Target, a putative ABC transport system ATP-binding protein from Actinomycetes: MEFACELLGVRKTYGDRPVLTDFDLRIRKGEFVVLTGASGTGKSTVLNLIGLLDAPDSGQVRILGEQAPRPRTRAANLQRRYRLGYLFQNFALIDNESVAHNLRVALTYAERGTPKRERIAQALARVGMPGAGDRRVFSLSGGEQQRVAVARLLLKPCDIVLADEPTGSLDAENREVILDLLGKLNESGKTIIVATHDDAVAERCSRVEVLCTRRPTGRNQKQ

Starting nanobody (VHH): QVQLVESGGGPVEAGGSLRLSCAASGRTFDIRRMAWFRQAPGKEREFLSVLYSKNGATSIADSVKGRFTMSRDPAKITVYLQMNGLKPEDTAVYYCAARLPLSKIPPYEEEGYDDWGQGTQVTVSS

Predicted structure:
Amino acid sequence: MEFACELLGVRKTYGDRPVLTDFDLRIRKGEFVVLTGASGTGKSTVLNLIGLLDAPDSGQVRILGEQAPRPRTRAANLQRRYRLGYLFQNFALIDNESVAHNLRVALTYAERGTPKRERIAQALARVGMPGAGDRRVFSLSGGEQQRVAVARLLLKPCDIVLADEPTGSLDAENREVILDLLGKLNESGKTIIVATHDDAVAERCSRVEVLCTRRPTGRNQKQ
Amino acid sequence: QVQLVESGGGPVEAGGSLRLSCAASGRTFDIRRMAWFRQAPGKEREFLSVLYSKNGATSIADSVKGRFTMSRDPAKITVYLQMNGLKPEDTAVYYCAARLPLSKIPPYEEEGYDDWGQGTQVTVSS
Repeated sequence: MEFACELLGVRKTYGDRPVLTDFDLRIRKGEFVVLTGASGTGKSTVLNLIGLLDAPDSGQVRILGEQAPRPRTRAANLQRRYRLGYLFQNFALIDNESVAHNLRVALTYAERGTPKRERIAQALARVGMPGAGDRRVFSLSGGEQQRVAVARLLLKPCDIVLADEPTGSLDAENREVILDLLGKLNESGKTIIVATHDDAVAERCSRVEVLCTRRPTGRNQKQ
Repeated sequence: QVQLVESGGGPVEAGGSLRLSCAASGRTFDIRRMAWFRQAPGKEREFLSVLYSKNGATSIADSVKGRFTMSRDPAKITVYLQMNGLKPEDTAVYYCAARLPLSKIPPYEEEGYDDWGQGTQVTVSS
């Protein structure tokens, strides 16, 4: 089995606070993995390392069998452009632009072929928003915005989808729709990596990784 | 509400292995996840592993990764904790826990579970 990504002996510290210490994680292509852990335990750090948005202090990160380039390089831009897709809790959409405009950006580096307008319409239909292209993003509900964000992933070239709390602001109905869409992306062969505490997401994944257990405390330490 | 009964504990030599079992009864159909915790004397309960009922997905705490494995039987009413390479610091009471409704409380938090077993003692001698 080939790996989508590997973190090998990774250390990451922010200021004086260690977040990852001798951290190992390997994810095979086509997995659906949930990363869970307390706030500040490195869920977003792991996603940022895989997403080439940050670099480890030491250790190795490999993406699709290749050593990860440093984040601020042309090589990293090419990997993000063609291999990585992102789904953020805050949707990362341009609020004062149309749905179609937000989706057209995802097609910048996509394969040539079917006209962009037609591809956008097809993606919107797949996420349950047919005909929504002319709507402004600020007029959408949170659930509708997240569906647009998923439509963006359907249009963007990527092998690995990175999601940070993708259902965290959604009601139960919209959460199920988003989870069904992520499942379909995974069934199509994409690797899905989700940072969340939500059991509804964990029930849909192939593997759960708990990044940080409750550490022993020194509550009774003499002062 | 479910009833949980742990078994398989006891004394073991360092480097040895044990397999703990947790048998569930009652409203087992409604269980969303099951977990193993342990509590050494004078310490707080420590999360070890979780198994999600719907898809069988599991996770193991970093402190025991590579040595402990969680699994379940085909009937999905019994979960196991296979413990290999046991060390004296693994001496503790081992608890099984279950959560029935969906939760956003992380699986390593004690508050994320509704029902607990009575525990089984594991004692690892040097």

The site centres on a target helix bearing Asp199, Ala200, Ala202, Glu203 and Arg204, which leads through Cys205 and Ser206 into the strand from Arg207 to Leu211. Nearby lie Thr36, Gly37, Ala38 and the loop residues His197 and Asp198. Residues are numbered sequentially along each chain, without an antibody numbering scheme. All structures and binding effects described here are computed predictions, not laboratory measurements.

The first candidate carries L102D in CDR3, and predicted affinity falls. The binder's Leu102 rests against target Asp199 and Ala200, whereas the aspartate variant cannot be placed reliably. Replacing a nonpolar contact with a negative charge beside Asp199 probably costs packing and adds repulsion. The starting design remains the running best.

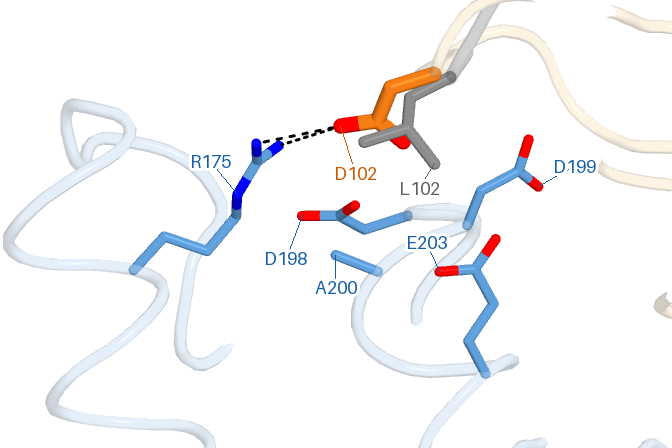
L102D near target Asp199, Ala200 and Glu203, with the old side chain gray, the new one orange and target residues blue. Throughout, dashed lines are the polar contacts of just the one model drawn; the text counts only contacts that most of the models share.

With N55G/S59E in CDR2, predicted affinity falls sharply. The binder's Asn55 hydrogen-bonds to the backbone of target Ala202, Glu203 and Cys205, and its Ser59 to that of Val208 and Val210. The variant has no dependable binding geometry. Glycine lacks a side chain to make such bonds and glutamate may be too long, but the two effects cannot be separated.

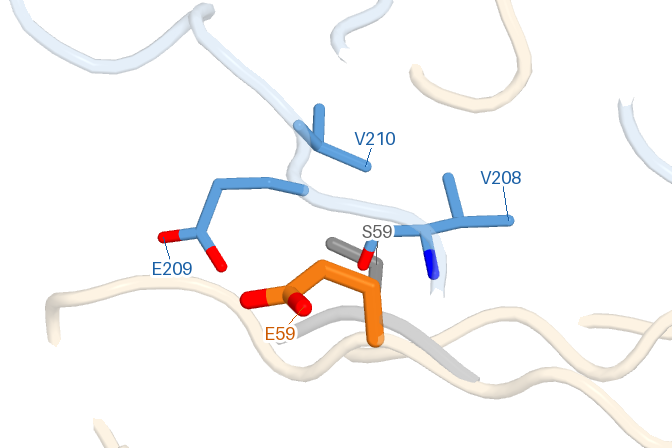
S59E beside target Val208, Glu209 and Val210.

P106H in CDR3 lowers predicted affinity. The binder's Pro106 lies against target His197, and with histidine in its place the position of the nanobody becomes uncertain. Proline restricts backbone motion, so the mutation may loosen the loop as well as alter the contact.

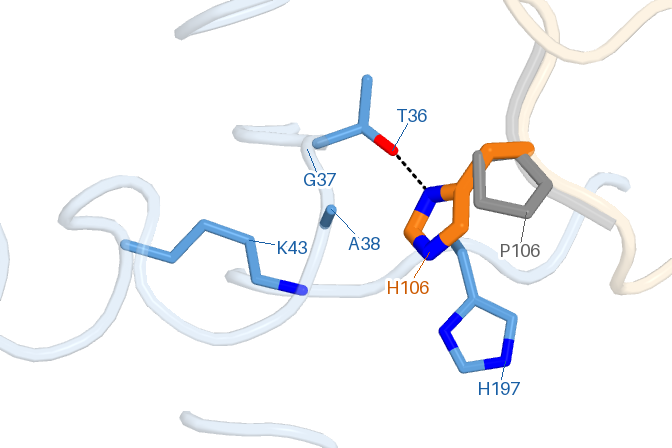
P106H with target Thr36, Gly37 and His197.

Predicted affinity rises with P101R/I105V, both in CDR3. Binder position 101 only grazes target Asp199 as either proline or arginine, and neither isoleucine nor valine at 105 makes a lasting contact. Elsewhere, the binder's Leu102 now reaches target Glu203 and its Tyr108 reaches Thr213. A small adjustment of the loop, or added positive charge near an acidic surface, could be responsible, but neither mutation can be credited alone. Both are carried forward in the new running best.

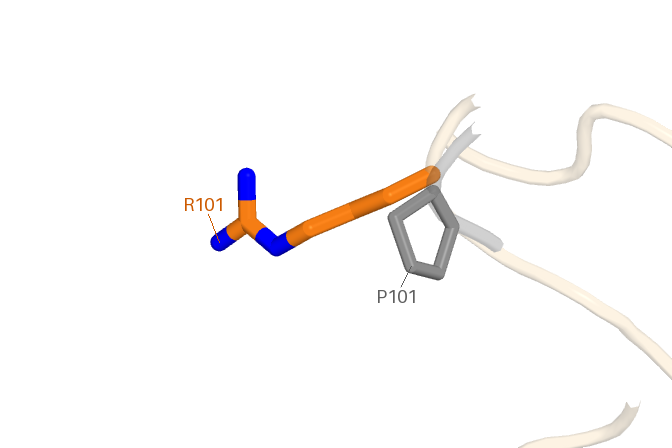
P101R, with no target residue close enough to be drawn.

The pair S59R/P107Y brings a large fall in predicted affinity. In the running best, Ser59 hugs target Val208 and Val210 and bonds to their backbone, while the binder's Pro107 touches target Thr36. No convincing complex emerges for the variant. Both replacements are much bulkier and either could crowd the interface.

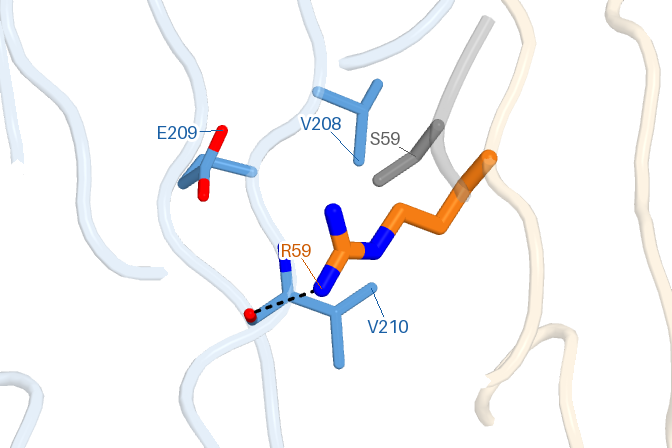
S59R alongside target Val208, Glu209 and Val210.

For Y108W in CDR3, predicted affinity falls. The binder's Tyr108 hydrogen-bonds to the backbone of target Gly37 and Ala38 and also touches Thr213. Tryptophan spreads further, adding Thr36, His197 and Val210, but makes no such bonds, and the binder's Pro107 loses its contact with Thr36. The wider contact apparently fails to repay the lost polar bonds and the disturbed neighbour, so tyrosine stays.

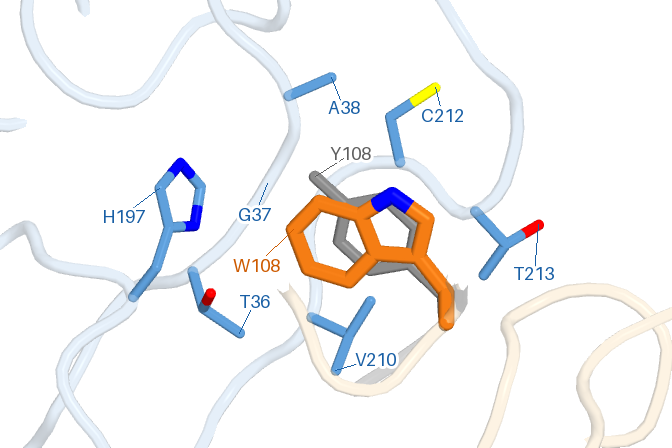
Y108W among target Thr36, Gly37, Ala38, His197, Val210 and Thr213.

N55D sends predicted affinity steeply down. The binder's Asn55 bonds to the backbone of target Ala202, Glu203 and Cys205 at the end of the helix, while the aspartate variant has no well-defined placement. The two side chains are almost the same shape, which points to chemistry as the cause. An amide can donate hydrogen bonds to the carbonyls typically exposed at a helix end, whereas a carboxylate cannot and would also sit near the negative charge of Glu203.

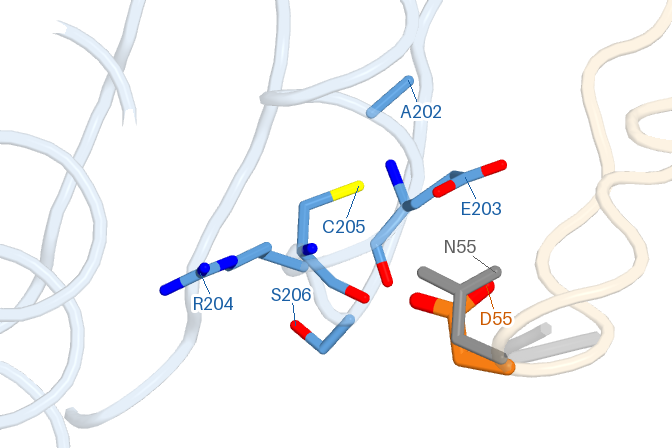
N55D laid onto the earlier design's pose, beside target Ala202, Glu203 and Cys205.

The candidate S59R/S103L also shows a large fall in predicted affinity. Before the mutations, the binder's Ser59 bonds to the strand at target Val208 and Val210, and its CDR3 residue Ser103 bonds through its backbone to target Asp199. Afterwards the docking is too uncertain to interpret. S59R is shared with an earlier large loss, which casts suspicion on it, although leucine at 103 may contribute.

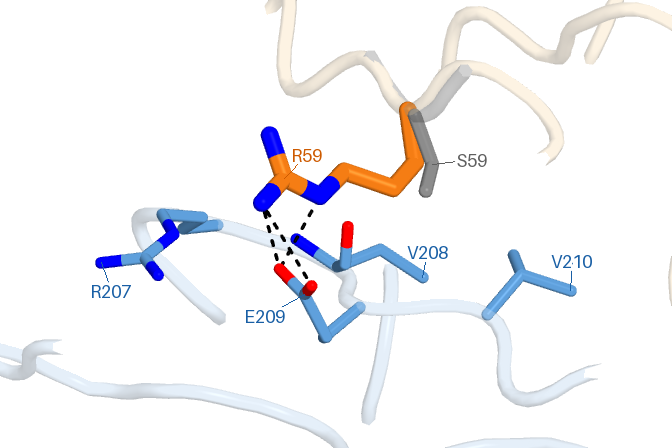
S59R near target Arg207, Val208, Glu209 and Val210.

With S103T, predicted affinity rises. The binder's Thr103 keeps the backbone-to-backbone hydrogen bond that serine makes with target Asp199, though a further bond from the binder backbone to that residue disappears. The contacts therefore do not explain the gain, but the branched side chain may steady the loop. Thr103 joins the running best.

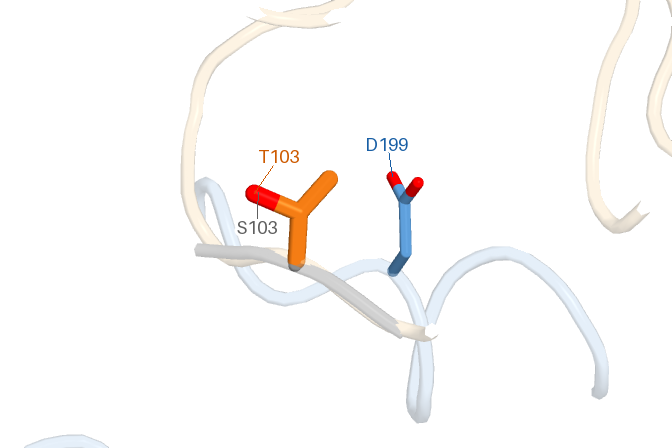
S103T next to target Asp199.

Predicted affinity falls heavily for R32F/L102K. The binder's Arg32, in CDR1, forms a salt bridge with target Glu203, and its Leu102 covers Asp199 and Ala200. The variant's orientation on the target is unresolved. Phenylalanine cannot preserve the salt bridge, and lysine, like aspartate before it, puts a charge at a position that may need a nonpolar group. The share due to each mutation is unknown.

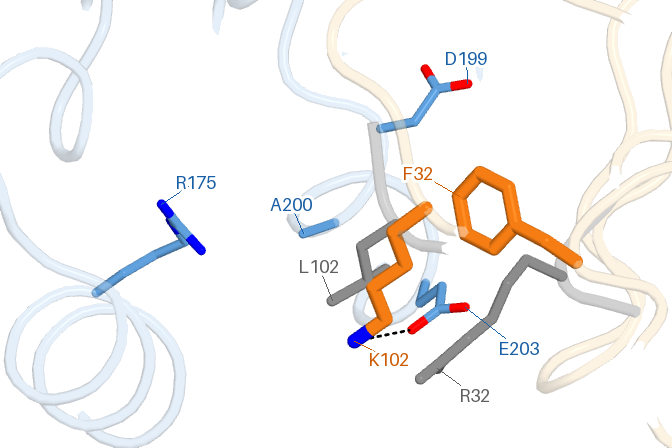
R32F and L102K with target Arg175, Asp199, Ala200 and Glu203.

R33G in CDR1 causes a large fall in predicted affinity. The binder's Arg33 leans on target Asp199 and forms a salt bridge with it, while glycine makes no persistent contact. The binder's Arg99 takes up a salt bridge to Asp199 and the Thr103 backbone gains a bond to it, but Tyr52 loses its packing there. Charge pairing from another position seems a poor substitute for the particular fit of Arg33.

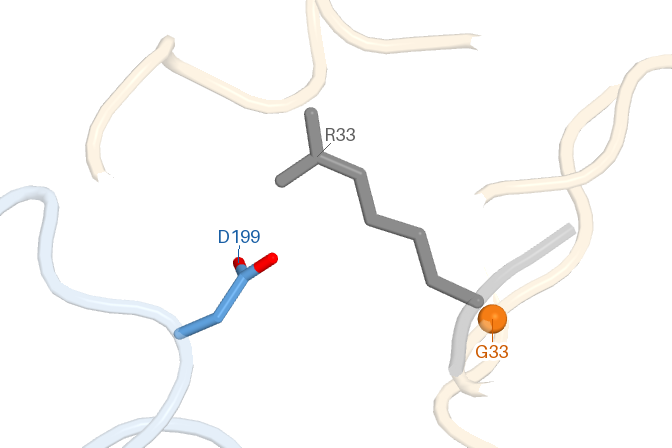
R33G opposite target Asp199.

On mutation P107I, predicted affinity falls steeply. The binder's Pro107 sits against target Thr36, and the isoleucine variant yields no trustworthy arrangement. Since isoleucine is also nonpolar, proline's compact ring or its restraint on the backbone is probably what matters. That reading also fits the earlier candidate containing P107Y.

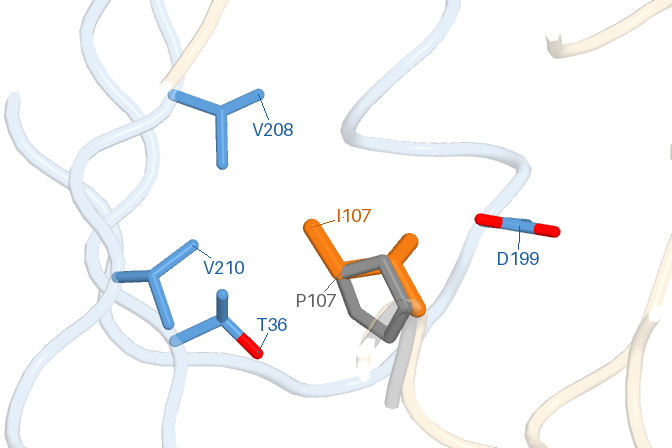
P107I with target Thr36, Asp199, Val208 and Val210.

Y52K in CDR2 lowers predicted affinity by a wide margin. The binder's Tyr52 spans helix and strand, contacting target Asp199, Ala202 and Val208 and hydrogen-bonding to Asp199. With lysine, the model does not settle on a binding mode. Although a positive charge might pair with Asp199, a thin, flexible chain is unlikely to cover Ala202 and Val208 as the ring does.

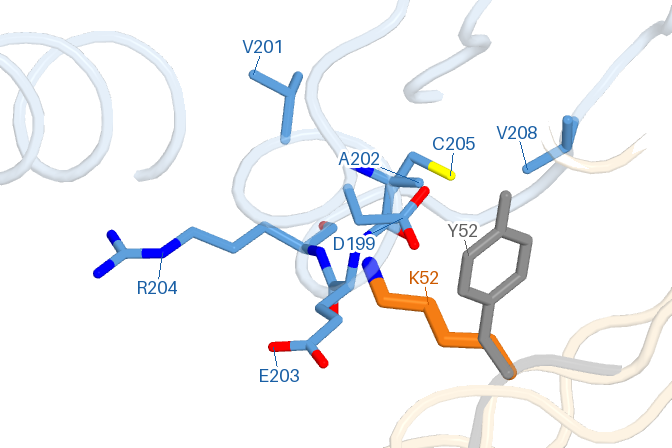
Y52K laid onto the earlier design's pose, near target Asp199, Ala202 and Val208.

A57V in CDR2 produces a large rise in predicted affinity. The binder's Ala57 just brushes target Cys205 and Ser206, whereas valine nestles against Ser206, Arg207 and Val208. Its extra methyl groups appear to fill spare room at the start of the strand, outweighing the loss of the hydrogen bond between the binder's Tyr52 and target Asp199. This candidate becomes the running best.

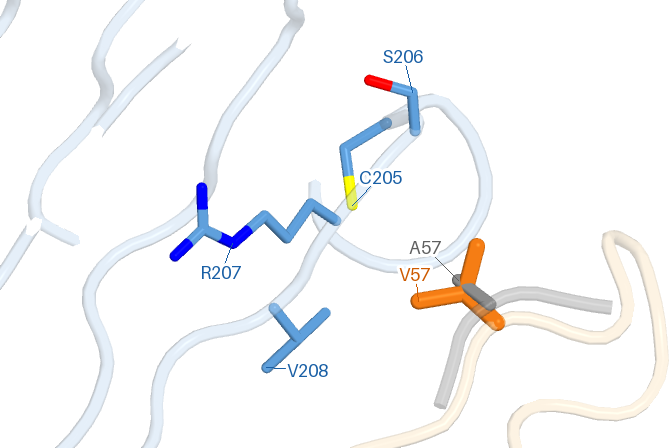
A57V against target Cys205, Ser206, Arg207 and Val208.

When P106H is applied to this running best, predicted affinity falls. Here the contacts can be read: the binder's His106 keeps proline's contact with target His197, touches Gly37, and hydrogen-bonds to Thr36 and the Gly37 backbone. The binder's Lys104 also reaches His197. These additions do not account for the decline, but a loss of loop rigidity would fit both tests of this mutation. Proline is retained.

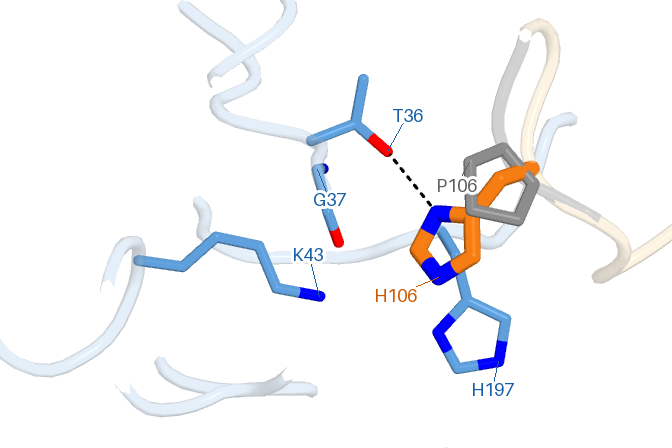
P106H beside target Thr36, Gly37, Lys43 and His197.

The best design overall carries A57V/P101R/S103T/I105V. Its predicted affinity is far above that of the starting nanobody, and its interface is modelled with confidence.

Final sequence: QVQLVESGGGPVEAGGSLRLSCAASGRTFDIRRMAWFRQAPGKEREFLSVLYSKNGVTSIADSVKGRFTMSRDPAKITVYLQMNGLKPEDTAVYYCAARLRLTKVPPYEEEGYDDWGQGTQVTVSS

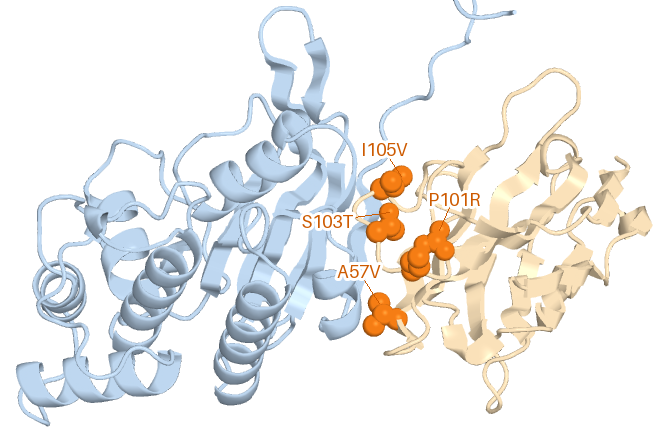
The whole final complex, with the target pale blue, the binder pale orange and side chains that differ from the start shown as orange spheres.

At the acidic target helix, the predictions favor arginine at binder position 33 against Asp199, a hydrogen-bond-donating amide at 55 against the helix end, and an aromatic ring at 52 bridging to Val208. They also favor nonpolar Leu102 over Asp199 and Ala200, and threonine over serine at 103, with Arg101 and Val105 supported only as a pair. The binder's Arg32 pairs with Glu203, though it is not tested alone.

Along the target strand, the predictions favor valine at binder position 57 to fill the space by Ser206, Arg207 and Val208. Ser59 bonds to the Val208 backbone and probably needs to stay small, although it is only ever mutated alongside another residue. Near target Thr36, Ala38 and His197, the preferred binder residues are prolines at 106 and 107 and a backbone-bonding tyrosine at 108.

The changes to avoid, on these predictions, are acidic side chains facing the acidic helix, removing Arg33, exchanging a packing residue for lysine, and replacing either of those prolines. Additional contacts appear to help where they fill a gap, but not where they come at the cost of loop restraint or the backbone bonds of Tyr108.